# Side-chain changes in a minibinder against a bacterial integrase

The target, a bacterial integrase or possibly one domain of it: MPKAKKPIVKNDDVIEVYVTKYALTTGIYKINAQISSKYPKLIRDVNFPDGFYRGNEWHTDFESAKITAQEMAKKKLKSLEKARDKINKLIFSEKFVVDRT

The starting binder, 73 residues long: MSEEREEERRRNREEFLDDILALIVFFLMDVESVLKNNPGASNEDVLKKIEKLLKRYMGRMEKAVRKFIKQSQ

The binder's first helix lay across target strands carrying L42, R44, F52 and R54, and reached the loop around target S36. Its second helix met target R44, P49 and D50.

All structures and outcomes here were computed, and none was measured in a laboratory. Each variant was compared with the working design, the best so far, and its changes were kept only where stated.

## D to K at position 18, D to W at position 19

Binder D18 lay against target R54 with a backbone hydrogen bond, and binder D19 formed a salt bridge to the same arginine. Compared with the working design, this variant showed essentially no change in predicted affinity.

Lysine preserved the contacts at 18. Tryptophan packed on target D50 and F52 and bonded to the D50 backbone, perhaps offsetting the salt bridges lost at binder positions 19 and 63.

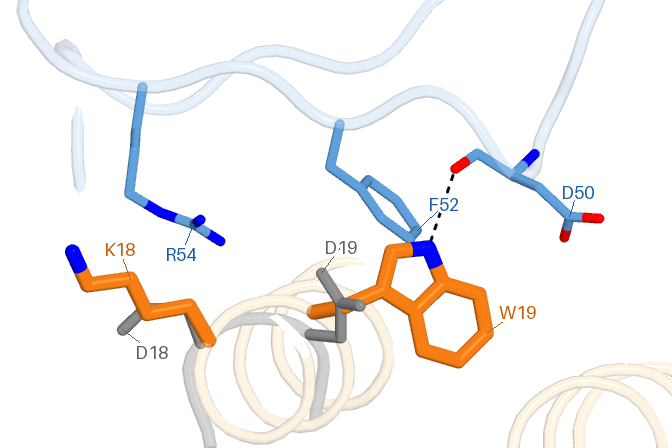
D to K at 18 and D to W at 19 near target D50, F52 and R54, with old side chains gray, new ones orange and target residues blue. Dashes in these pictures mark polar contacts in a single prediction; some don't hold up in repeat predictions, and the text doesn't count them.

## A to V at position 22, V to F at position 25

Binder A22 rested on target L42 and F52, and binder V25 on target Y39 and L42. With both enlarged, binding was predicted to be far poorer.

The binder could not be placed reliably. Crowding around target L42 was plausible, but neither change was tested alone.

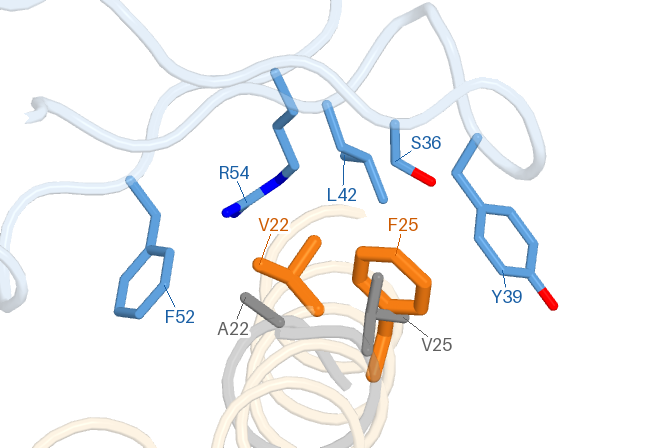
A to V at 22 and V to F at 25 near target Y39, L42 and F52.

## M to E at position 29

Binder M29 lay against target Q34 and S36. With glutamate here, the modelled grip tightened, and the change was kept.

Glutamate hydrogen-bonded to target S36 and to the backbone of S37 and K38. A carboxylate can accept bonds from hydroxyls and backbone amides, which probably suited this loop better than methionine did.

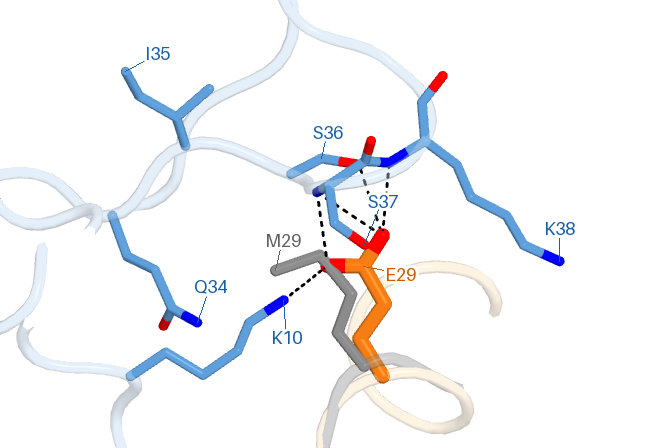
M to E at 29 near target Q34, S36, S37 and K38.

## A to W at position 22

Here binder A22, over target L42 and F52, was changed alone. The tryptophan variant showed a large loss of predicted affinity relative to the working design.

No dependable binding arrangement emerged. The helix probably sat too close to the target to admit an indole ring.

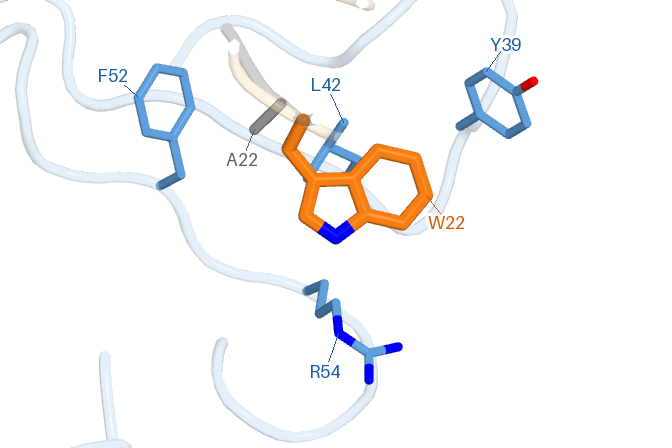
A to W at 22 near target L42 and F52.

## R to Q at position 60, K to E at position 63

Binder R60 packed on target P49, close to the like charge of target R44, while binder K63 paired with target D50. With these changes, binding was expected to be comparable.

Glutamine only grazed target P49 and D50, and glutamate found no lasting partner. Relief of repulsion may have balanced the lost salt bridge.

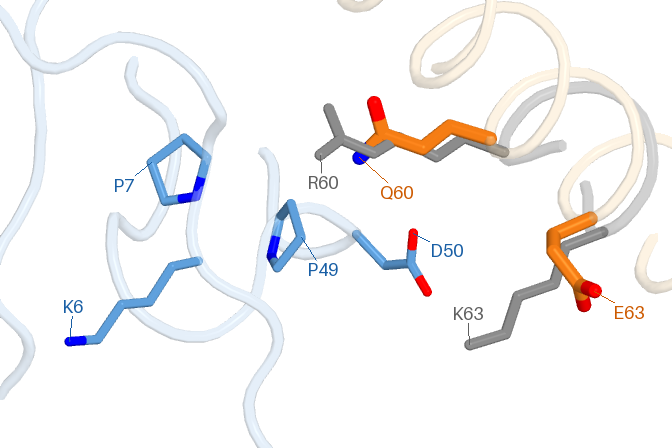
R to Q at 60 and K to E at 63 near target P49 and D50.

## E to D at position 29

Binder E29 bonded to the target loop from S36 to K38. With aspartate, the predicted grip loosened.

The shorter acid still bonded to target S36 and S37, and both it and binder E32 formed salt bridges to target K38. However, the packing on the loop and the bond to the K38 backbone disappeared, suggesting that reach mattered as well as charge.

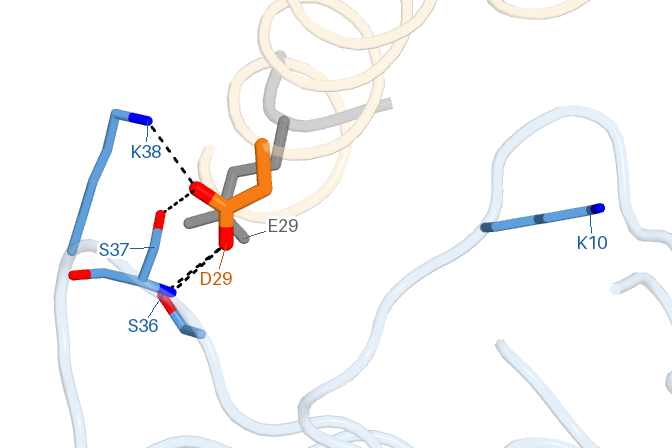
E to D at 29 near target S36, S37 and K38.

## R to Y at position 60

Binder R60 still lay on target P49, near target R44. Compared with the working design, the tyrosine variant gained predicted affinity and was carried forward.

Tyrosine packed on target D50, and binder D19 settled against target F52. The ring probably helped by removing repulsion while still offering a surface to pack with.

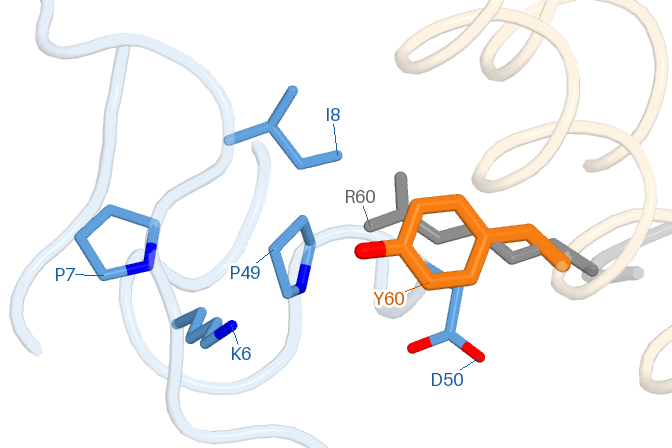
R to Y at 60 near target P49 and D50.

## E to N at position 29, E to D at position 32

Binder E29 held the target's S36 loop, whereas binder E32 had no persistent contact. With both changed, binding was predicted to be much poorer.

Asparagine retained only a hydrogen bond to target S37, and aspartate stayed unengaged. Losing length and charge at 29 was a likely cause, though the change at 32 may have contributed.

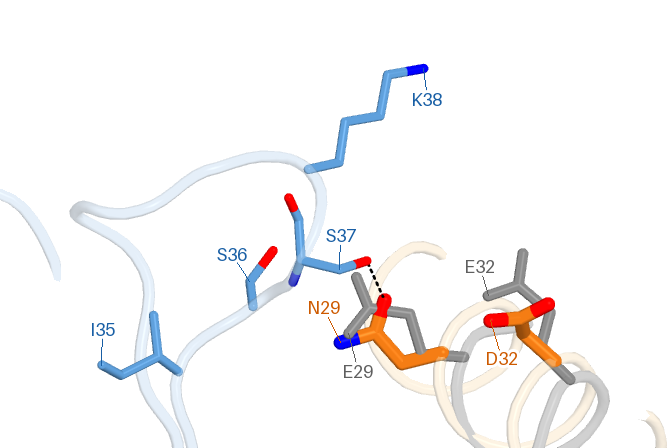
E to N at 29 and E to D at 32 near target S36, S37 and K38.

## E to M at position 15, K to E at position 63

Binder E15 formed a salt bridge with target K21, and binder K63 with target D50. This variant's computed grip loosened.

Methionine merely brushed target K21 and Y22, and glutamate made no stable contact. Both charge pairs were gone with little in return, and their separate costs remained unknown.

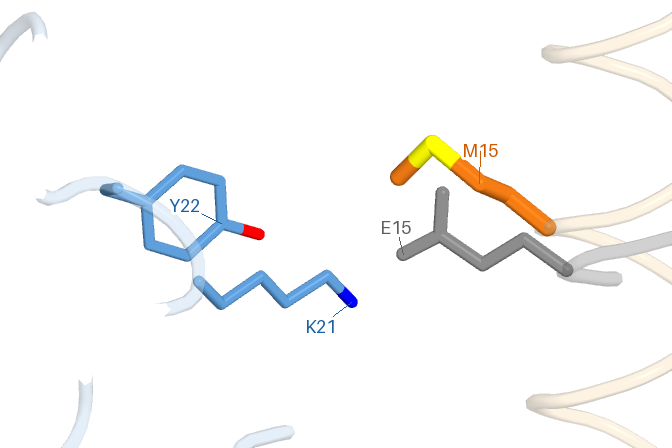
E to M at 15 near target K21 and Y22.

## D to L at position 19, D to V at position 30

Binder D19 touched target F52 and paired with R54, while binder D30 paired with target R44. Against the working design, the variant showed a large predicted loss of affinity.

Its position on the target was uncertain. Removing the acidic partners of both arginines may have been responsible, but the two changes could not be separated.

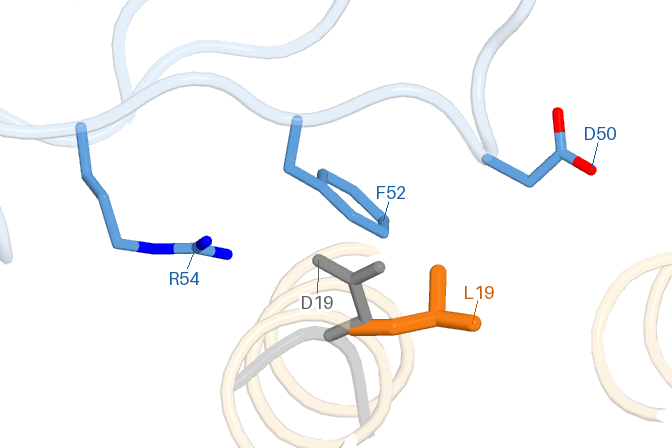
D to L at 19 near target D50, F52 and R54, with the variant laid onto the earlier design's pose.

## L to K at position 23

Binder L23 packed on target F52. With lysine here, binding was expected to be far poorer.

Lysine still touched that ring, but binder D19 lost hold of target F52 and R54, and binder D18 took over the salt bridge. A charge was probably costly in this nonpolar patch.

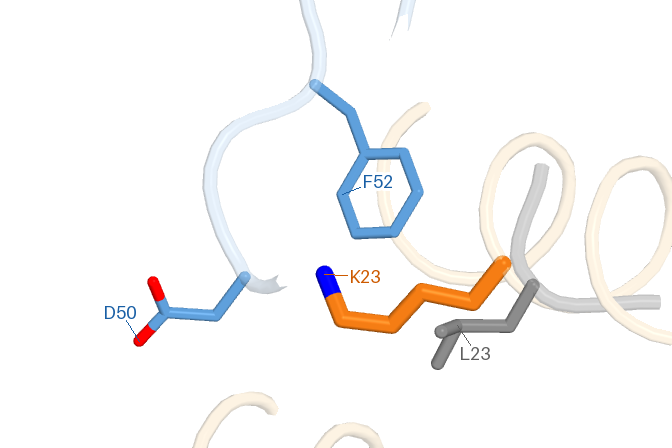
L to K at 23 near target D50 and F52.

## E to L at position 29

Binder E29 supplied hydrogen bonds to target S36, S37 and K38. With leucine, the modelled grip loosened sharply.

Leucine packed only on target S36. Its side chain cannot form hydrogen bonds, which probably left the loop's donors without a binder partner.

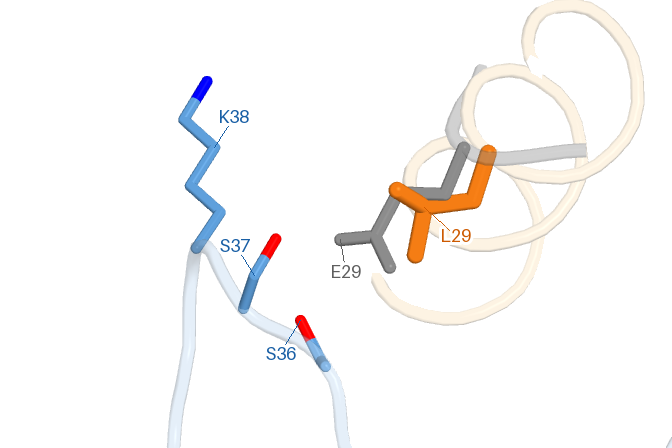
E to L at 29 near target S36, S37 and K38.

## D to F at position 18, N to Q at position 37

Binder D18 contacted target R54, and binder N37 scarcely reached target V9. Relative to the working design, predicted affinity rose, and both changes were kept.

Phenylalanine spread over target L42, F52, Y53 and R54. Glutamine packed on target V9 and K10 and bonded to the K10 backbone. Binder V34, K52 and R56 also engaged the target's N-terminal loop, while binder D19 lost its hold on target F52 and R54. The broader interface probably explained the gain, though neither change could be credited alone.

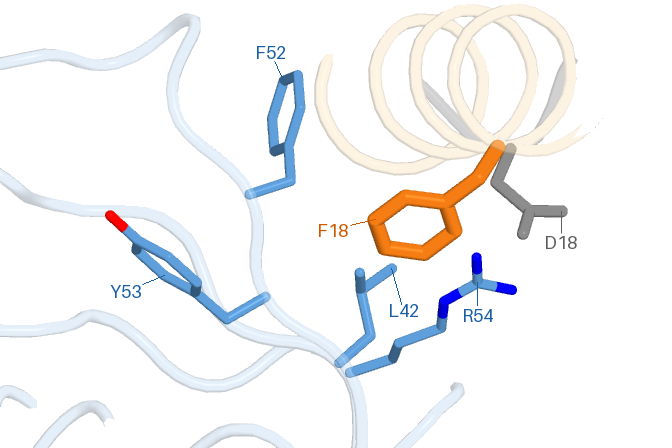
D to F at 18 near target L42, F52, Y53 and R54.

## A to S at position 22

Binder A22 remained against target L42 and F52. With serine, binding was predicted to be comparable.

Serine kept the same contacts. Alongside the larger replacements, this suggested that small size mattered more here than strict hydrophobicity.

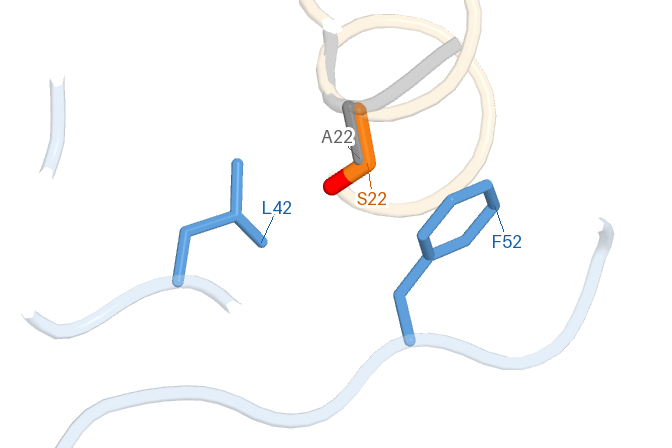
A to S at 22 near target L42 and F52.

## E to R at position 29, K to P at position 49

Binder E29 gripped the target's S36 loop, and binder K49 lightly touched target I8. This variant's predicted hold loosened greatly.

Arginine turned toward target D13, Q34 and the I35 backbone. Proline had no lasting contact, and binder packing on target V9 was lost. Abandoning the S36 loop, distorting the second helix with proline, or both could have been responsible.

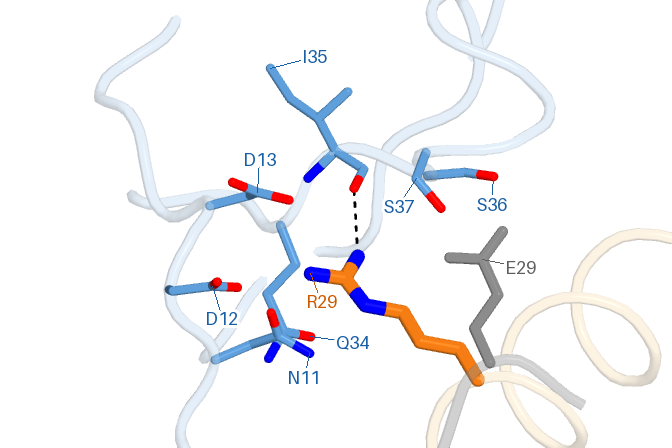
E to R at 29 near target D13, Q34, I35 and S36.

## F to Y at position 26

Binder F26 nestled among target S36, L42, I43, R44 and F52. Compared with the working design, the tyrosine variant showed a large drop in computed affinity.

Tyrosine kept that packing and added hydrogen bonds to the target backbone, while contacts with target I8, V9 and K10 were lost elsewhere. The local contacts did not explain the drop, although accommodating the hydroxyl may have shifted the binder.

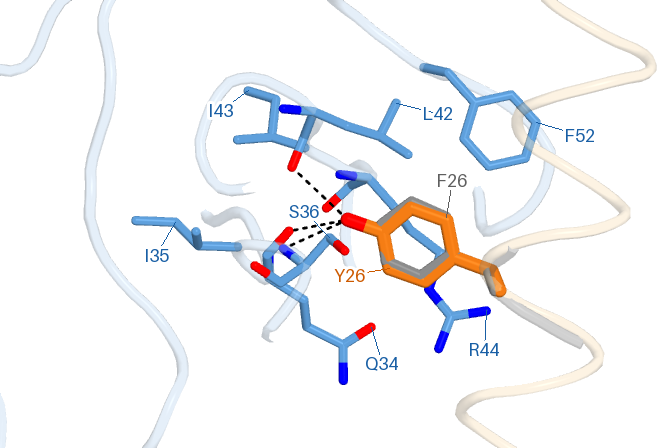
F to Y at 26 near target S36, L42, I43, R44 and F52.

## D to T at position 19, D to E at position 45

Binder D19 now only skimmed target F52, and binder D45 had no regular target partner. With these changes, binding was predicted to be better, and both were kept.

Threonine packed on target F52, while glutamate remained unengaged. Binder E15 gained a salt bridge to target R54, and binder A22 lost contact with target L42. Threonine's packing was a plausible benefit, but it was not tested alone.

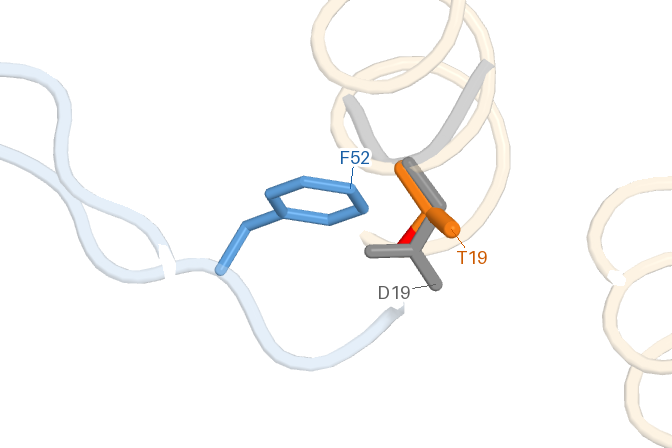
D to T at 19 near target F52.

## What this target wants from a binder

The best design overall, predicted to bind far better than the start, was the last variant: MSEEREEERRRNREEFLFTILALIVFFLEDVESVLKQNPGASNEEVLKKIEKLLKRYMGYMEKAVRKFIKQSQ

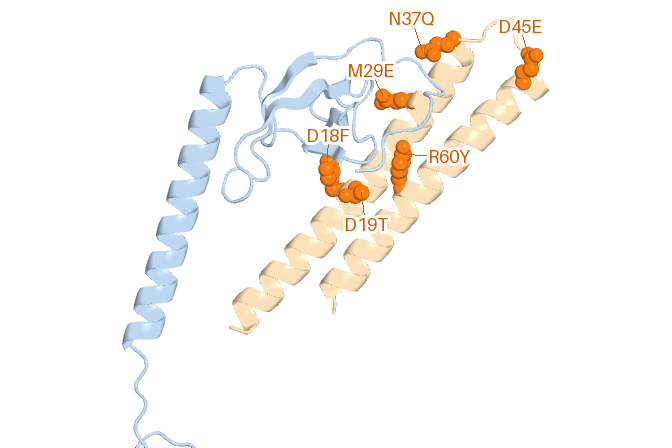
The final complex, with the target pale blue, the binder pale orange and side chains that differ from the start as orange spheres.

The predictions favored a largely nonpolar face over target L42 and F52, built from binder F18, T19, L23, V25 and F26 around a small alanine or serine at 22. Among the residues tried at 29, glutamate best suited the target's S36 loop. Tyrosine was preferred to arginine at 60, near target P49 and D50.

Around this core, the favored design paired binder E15 with target K21 and R54, binder D30 with target R44, and binder K63 with target D50. Binder Q37 and the second helix also held the target's N-terminal loop, though these outer contacts were not tested singly.

The predictions disfavored bulk at 22, lysine at 23, tyrosine at 26, and shorter or nonpolar replacements for glutamate at 29. Extra hydrogen bonds or salt bridges did not by themselves ensure better predicted binding.